# Design review: a minibinder for a Serratia Mor family protein

The target was a Mor transcription activator family protein from Serratia.

Target sequence: MDLEQMSDLLPPIVLDLIKLIGYQDTAKLISKIGGITFPVSQGMRNKDNFRRDYIVQAVGKDSAEKIERQLGGDVIYIPRCASALREWRNLELVREYRALLATGVSGRRALLKLCPQYGISDRRAQIILARYTDAGKQMGLL

Starting binder sequence: SFIELLEEIAERMEGMDAEEFKEFYEEVKEILEEMPEVSEEIEKEWKSVLSDMEEVKLDLESGGSASEISLLAKNIEKEVKAQQ

This is the structural model for those sequences.
């Protein structure tokens, strides 16, 4: 399954969240509220304090504020999609890695940029790259 | 010590099949979650190793190769030797 096909399988809100708060905080949010209906706080009432605190606990204050600004007052539902999101991460990492190499960035520098973005170790990134490219087997690109 | 524990984890992973590894992951997870207070740097590395093992477990559950187990073990051993 390629990246475009995997992106079509993800709920559109997941891709929107990745753009809004990044991959790592999106994955944390999905692990907490995936498969449940969640009313997003507007910050206007005392009952909203516990919903706000729940999101802050999952993704931190900065990302929680972004979610409230963008989605406050909405009720969101994210289907359980952890496996699909993880495969999307792998395909997108490979795509971004190849794009960076194409601009002349070394493999080492590409991973220094991408590993923190996805919250994965160099060990994990090397395994992902080896799975999807012959270049990982030949060791010339890593 | 932490380095000795990482060595033991890598050594035990050598030659495991998928079923053995999934059970071992749960054992390591329990050990790490019950670990006494350690430095922030050690805690970060423990969480990183546990996360890498979880990723291998998830790959195996999706039909991935047991060779990922050996690759992770090799990478951990490489890091341990670099610190000695």
């Amino acid at each position: 399954m390629d990246l475009e096909q995997m992106s079509d399988l993800l709920p559109p809100i997941v891709l929107d969240l990745i753009k809004l708060i990044g991959y790592q905080d999106t994955a944390k949010l999905i692990s907490k509220i995936g498969g449940i209906t969640f009313p997003v706080s507007q910050g206007m009432r005392n009952k909203d304090n516990f919903r706000r605190d729940y999101i802050v606990q999952a993704v931190g204050k900065d990302s929680a504020e972004k979610i409230e600004r963008q989605l406050g007052g909405d009720v969101i539902y994210i289907p359980r999609c952890a496996s699909a999101l993880r495969e999307w991460r792998n395909l997108e990492l490979v795509r971004e890695y190849r794009a960076l190499l194409a601009t002349g960035v070394s493999g080492r520098r590409a991973l220094l940029k991408l590993c923190p973005q996805y919250g994965i170790s160099d060990r994990r990134a090397q395994i992902i790259l080896a799975r999807y490219t012959d270049a990982g087997k030949q060791m010339g690109l890593l | 010590s932490f380095i000795e524990l990482l060595e033991e984890i890598a050594e035990r992973m050598e030659g495991m099949d998928a079923e053995e590894f999934k059970e071992f992951y749960e054992e390591v997870k329990e050990i790490l979650e019950e670990m006494p207070e350690v430095s922030e740097e050690i805690e970060k590395e423990w969480k990183s190793v546990l996360s890498d093992m979880e990723e291998v477990k998830l790959d195996l559950e999706s039909g991935g190769s047991a060779s990922e187990i050996s690759l992770l073990a090799k990478n951990i051993e490489k890091e341990v030797k670099a610190q000695q």

All structures and outcomes here were computed, and none was measured in an experiment.

## Binder helices 3 and 4 and the target's arginines

The first variant combined E45->L and L71->Y. In the starting binder, E45 on helix 3 formed a salt bridge with target R123, and L71 on helix 4 lay against target I127. Under these changes, predicted affinity for the target went down sharply. No reliable bound arrangement emerged. Either the lost charge or the bulkier ring could have been responsible, and the starting design remained the running best.

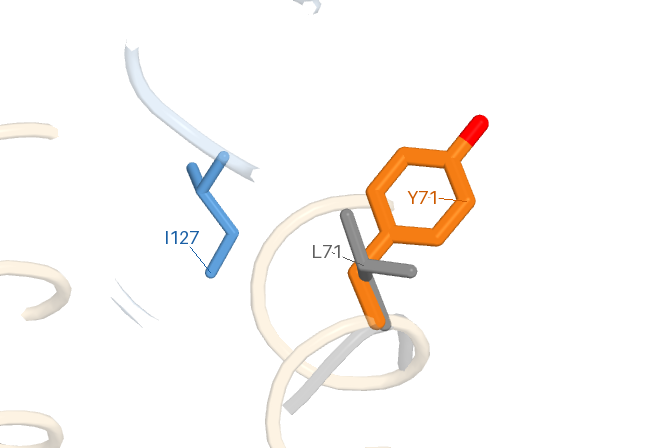
L71->Y overlaid on the earlier pose near target I127, with the old side chain gray, the new one orange and the target blue. In every panel, a dashed line is a polar contact in that particular model; the description keeps to bonds found in a majority of the models.

E55->D shortened a helix 3 glutamate that formed salt bridges with target R86, R89 and R124, rested against R124 and made a backbone hydrogen bond with R86. With it in place, modelled binding was far weaker than for the running best. The binder could not be placed with confidence. Since aspartate kept the charge, the loss of reach probably mattered.

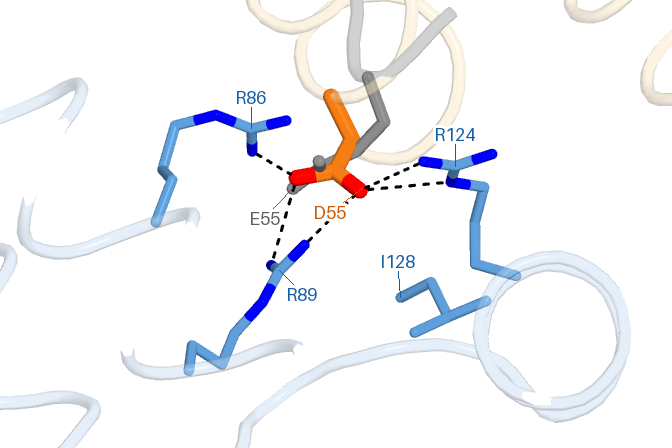
E55->D with target R86, R89, R124 and I128.

E68->T replaced a helix 4 glutamate that paired with target R124 and touched I127. The change appeared to impair predicted binding severely, leaving no dependable pose. This binder may have relied on that salt bridge, or the beta-branched threonine may have suited the helix poorly.

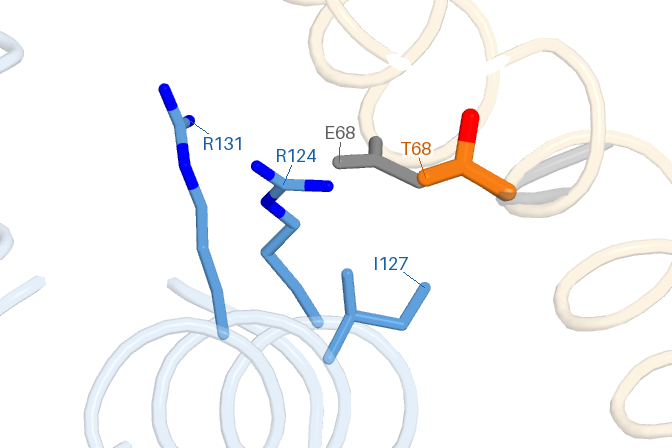
E68->T overlaid on the earlier pose near target R124, I127 and R131.

E45->D and E68->D together shortened the acids that paired with target R123 and R124, respectively. Once they were introduced, the modelled interaction weakened greatly, and its geometry became uncertain. Keeping the charges was apparently not enough, though neither change could be blamed individually.

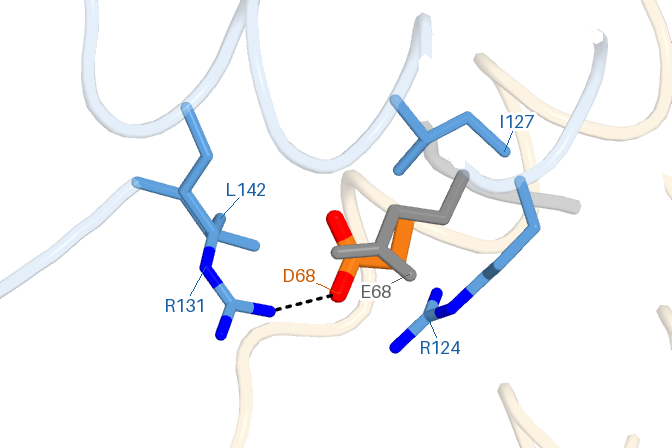
E68->D with target R124, I127, R131 and L142.

E55->Q put a neutral amide in place of the acid that engaged target R86, R89 and R124. When it was introduced into the running best, predicted binding declined steeply, with no trustworthy complex. Glutamine has about the reach of glutamate, which suggested that the position needed charge as well as length.

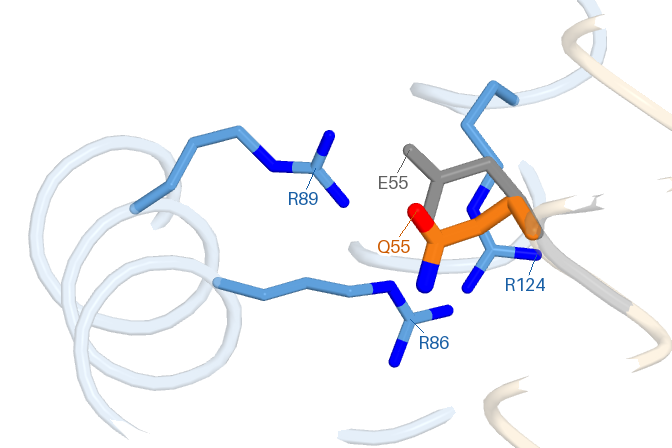
E55->Q overlaid on the earlier pose near target R86, R89 and R124.

E55->Y offered the same target arginines an aromatic ring instead of a carboxylate. All told, this variant was predicted to bind far more weakly, and its placement was unresolved. Tyrosine can stack against arginine, but that seemed a poor substitute for the salt bridges.

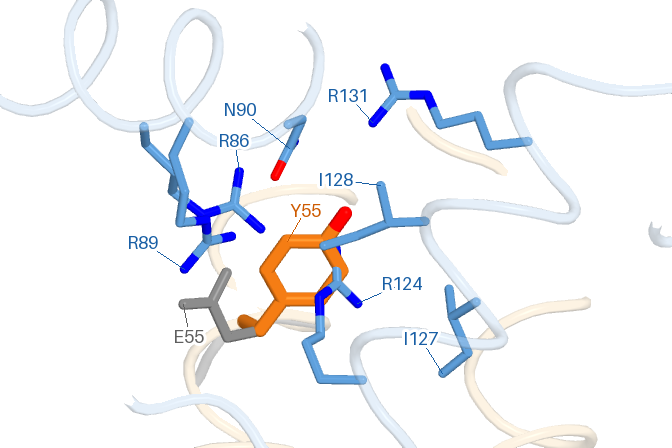
E55->Y overlaid on the earlier pose among target residues including R86, R89 and R124.

E79->L replaced a helix 4 glutamate that both leaned on target R123 and paired with its charge. Under this change, computed affinity dropped a long way, and no credible pose remained. Leucine could supply nonpolar contact but no ion pair, so the missing charge was the likely cause.

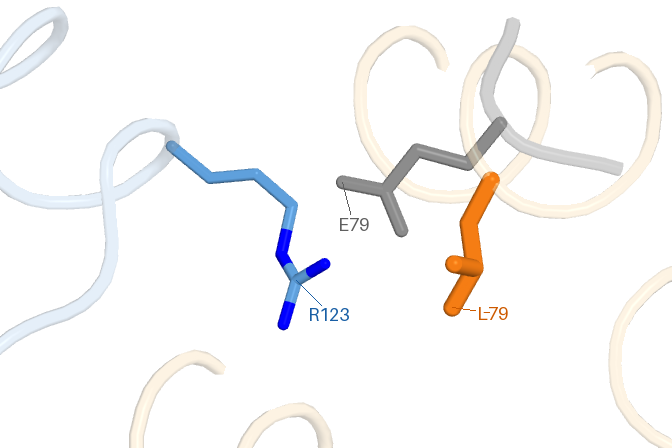
E79->L overlaid on the earlier pose near target R123.

E45->T and E55->D removed an acid paired with target R123 and shortened the one facing target R86, R89 and R124. With both in place, predicted binding was much weaker than for the running best. The new contacts could not be established. E55->D had done similar damage alone, so the variant revealed little about threonine at binder position 45.

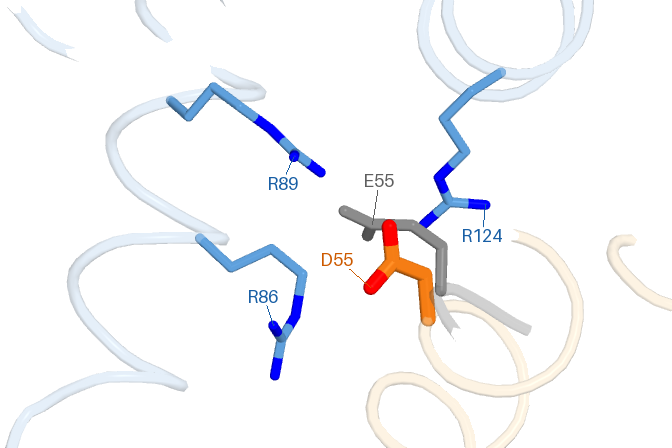
E55->D with target R86, R89 and R124.

L58->H changed a helix 3 leucine that rested on target R86. It appeared to impair modelled binding heavily, and the binder had no well-defined position. A polar, rigid ring may have fitted the arginine's aliphatic stem less well than leucine did.

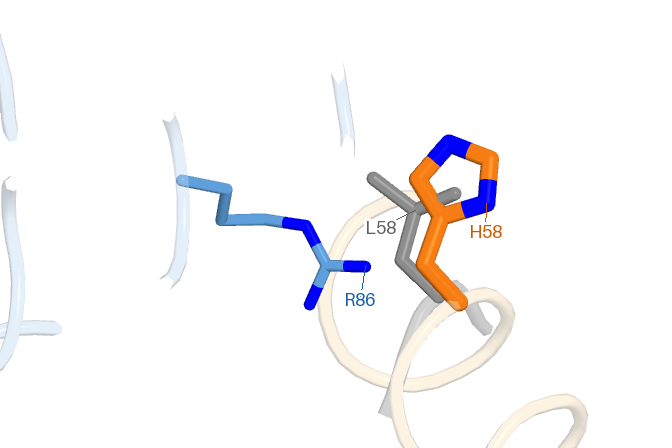
L58->H beside target R86.

E79->D shortened the binder glutamate that lay against target R123 and formed a salt bridge with it. Once it was introduced, the predicted interaction strengthened. D79 kept the salt bridge but gave up the packing. Together with the leucine result, this suggested that charge was what counted here, perhaps better presented on a less flexible side chain. The variant became the running best.

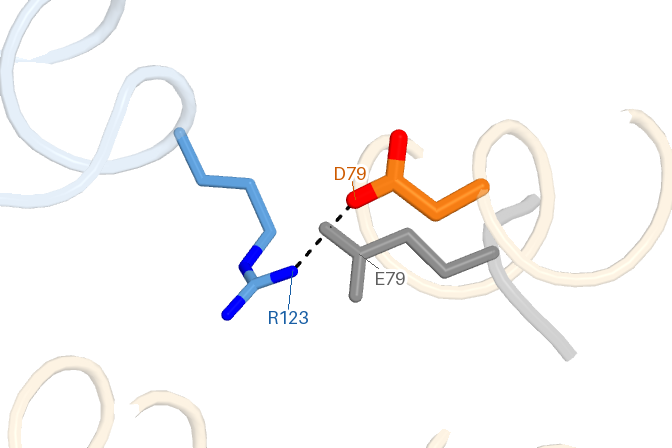
E79->D beside target R123.

## The surfaces around target I127 and R86

N75->L replaced a helix 4 asparagine that touched only target R123. When it was introduced into the running best, computed binding improved. L75 lay across target R123, Q126 and I127, and binder L72 also gained contact with I127. Leucine probably covered more nonpolar surface, and its preference for helices may have helped. The change was carried forward with D79.

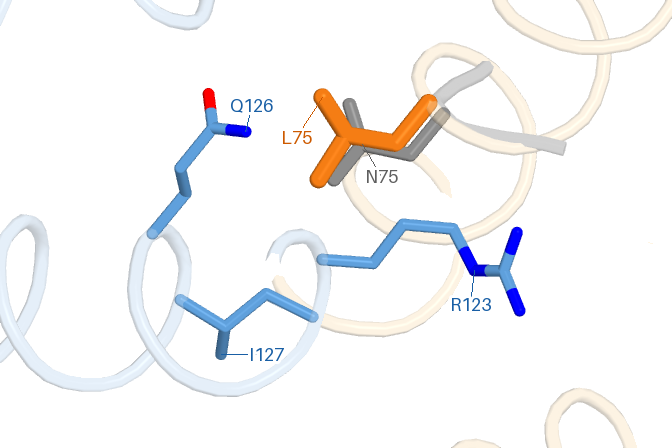
N75->L with target R123, Q126 and I127.

L58->E put an acid where the binder's leucine rested on target R86. All told, the variant was expected to bind more weakly, and it was not kept. E58 formed a salt bridge with R86 in place of the packing. As with histidine, a polar group seemed unable to repay the loss of leucine's nonpolar contact, especially as binder E55 and D59 already paired with that arginine.

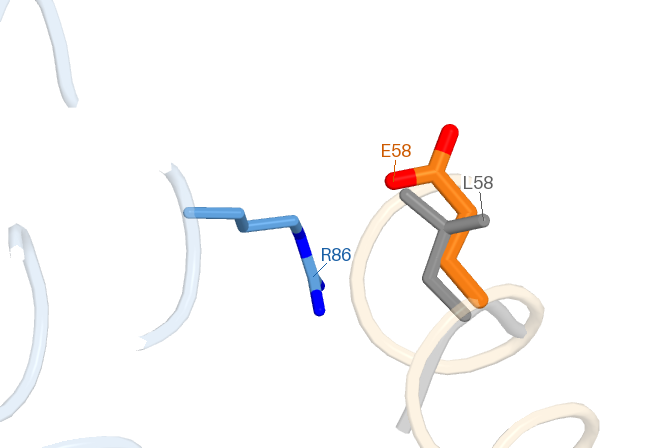
L58->E beside target R86.

G64->E and L71->A came together. Binder G64, in a loop, had no consistent contact with the target, while L71 touched target I127. Under these changes, predicted affinity went up. E64 settled against target R131 and formed a salt bridge with it, and A71 touched target L141 as well as I127. The added ion pair, a closer fit around alanine, or both could have explained the gain. Both changes joined the running best.

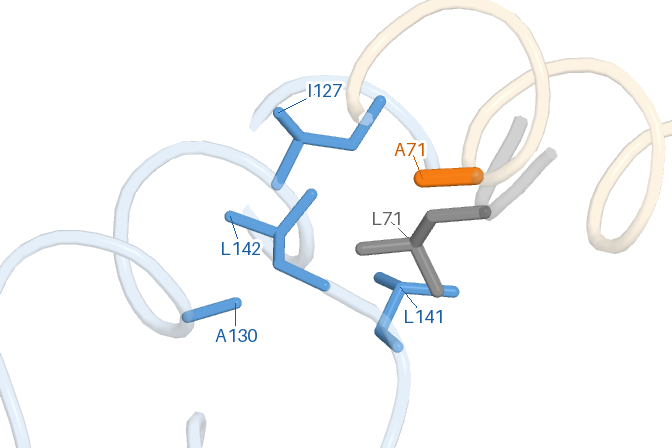
L71->A with target I127, A130, L141 and L142.

L75->T replaced the binder leucine that by then contacted target R123, Q126, I127 and L141. With threonine in place, modelled binding was far weaker than for the running best. T75 reached only R123. Binder D52 and L72 also stopped packing against R123, and binder A71 lost I127. Like the original asparagine, threonine was probably too small and polar to cover this patch, and L75 stayed.

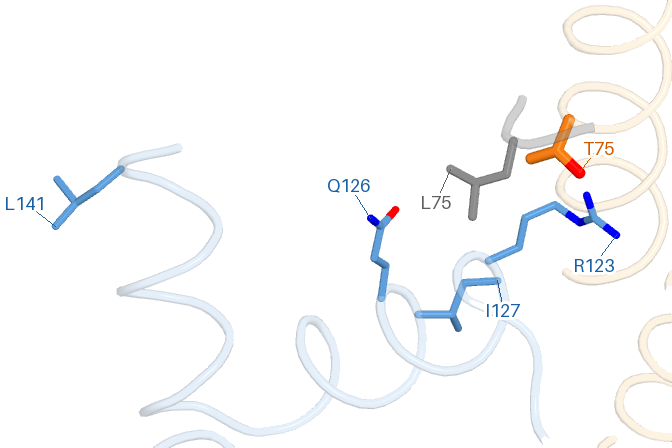
L75->T with target R123, Q126, I127 and L141.

## The acids facing target R124 and R131

D59->E and L72->R altered both interface helices. Binder D59 formed salt bridges with target R86, R124 and R131, while L72 sat against target R123 and I127. The pair appeared to impair predicted binding greatly, and yielded no convincing complex. The new arginine may have been repelled by the basic surface, or the longer acid may have fitted badly; their effects could not be separated.

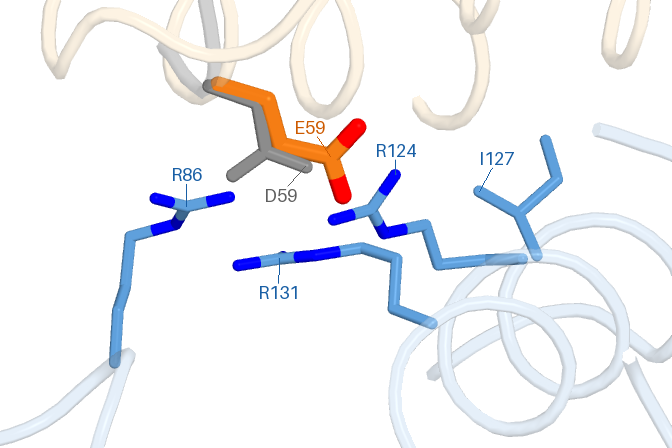
D59->E overlaid on the earlier pose near target R86, R124, I127 and R131.

E68->A removed a binder acid that now paired with target R124 and R131 and touched I127. Once it was introduced, the modelled interaction persisted at about the same strength, and the running best kept E68. A68 only grazed target L142, so the contacts did not explain this tolerance. The contrast with threonine might have reflected alanine's better fit in a helix, or support from the changes adopted since, including the nearby E64.

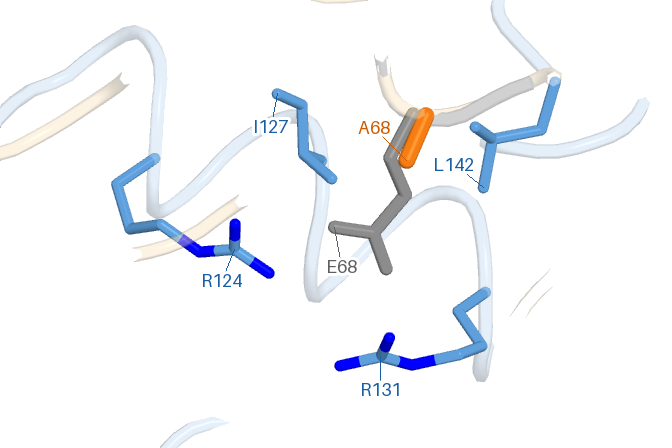
E68->A with target R124, I127, R131 and L142.

E55->Y was tried again in the updated binder, where E55 still engaged target R86, R89 and R124. When it was introduced into the running best, predicted binding declined drastically, without a reliable pose. The gains elsewhere had apparently not made this glutamate dispensable.

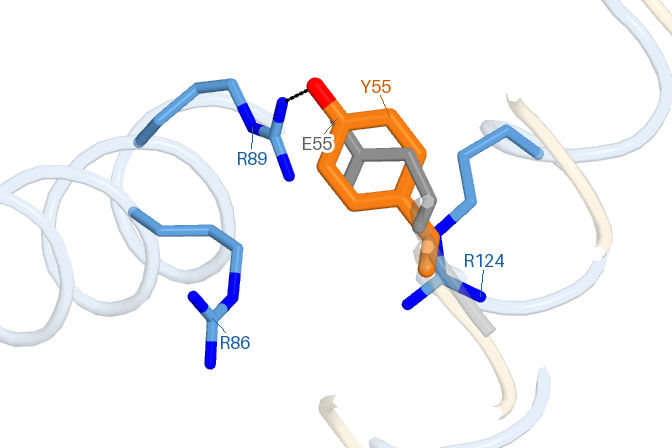
E55->Y with target R86, R89 and R124.

D59->F and E64->L exchanged binder acids for hydrophobic residues. D59 had paired with target R86, R124 and R131, and E64 with R131. All told, the variant was predicted to bind much more weakly, and its contacts were uncertain. Lost charge complementarity was a plausible cause, though the share of each change was unknown.

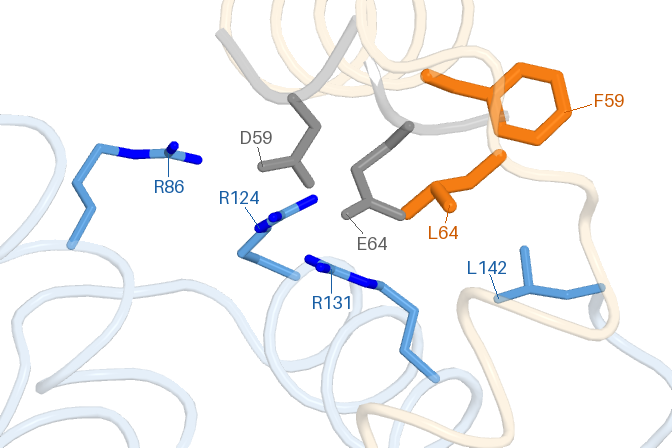
D59->F and E64->L overlaid on the earlier pose near target R86, R124, R131 and L142.

## The interface as a whole

The best design carried G64->E, L71->A, N75->L and E79->D. It was predicted to bind far better than the starting design, with a confidently modelled interface.

Final binder sequence: SFIELLEEIAERMEGMDAEEFKEFYEEVKEILEEMPEVSEEIEKEWKSVLSDMEEVKLDLESGESASEISALAKLIEKDVKAQQ

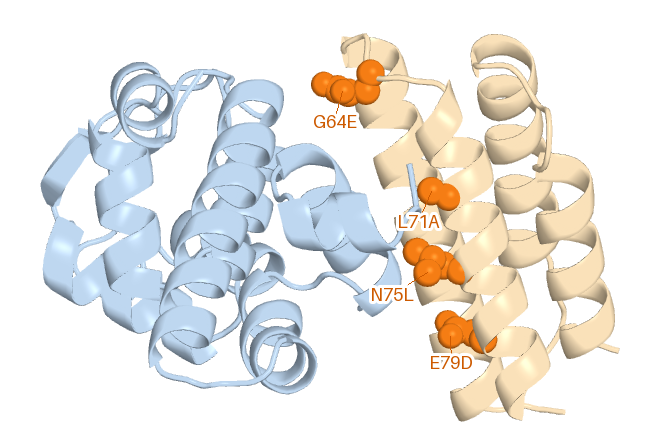
The final complex, with the target pale blue, the binder pale orange and side chains that differ from the start as orange spheres.

The predictions favored a binder that met the target's arginines with acids of suitable length. Binder position 55 needed glutamate against target R86, R89 and R124, whereas position 79 did best with aspartate against target R123. Binder E45, D59 and E64 added salt bridges but were changed only in pairs, and the hydrogen bonds from binder S48 and D52 to target R123 and S121 went untested. Binder position 68 tolerated alanine in the improved design, despite the salt bridges its glutamate made.

The predictions also favored nonpolar contact among those charges: leucine at binder position 58 against target R86, and leucine at 75 across target R123, Q126, I127 and L141, with binder A71 and L72 alongside. They argued against shortening or neutralizing binder E55, removing the charge at 79, and placing polar residues at 58 or 75, even where a new salt bridge could form.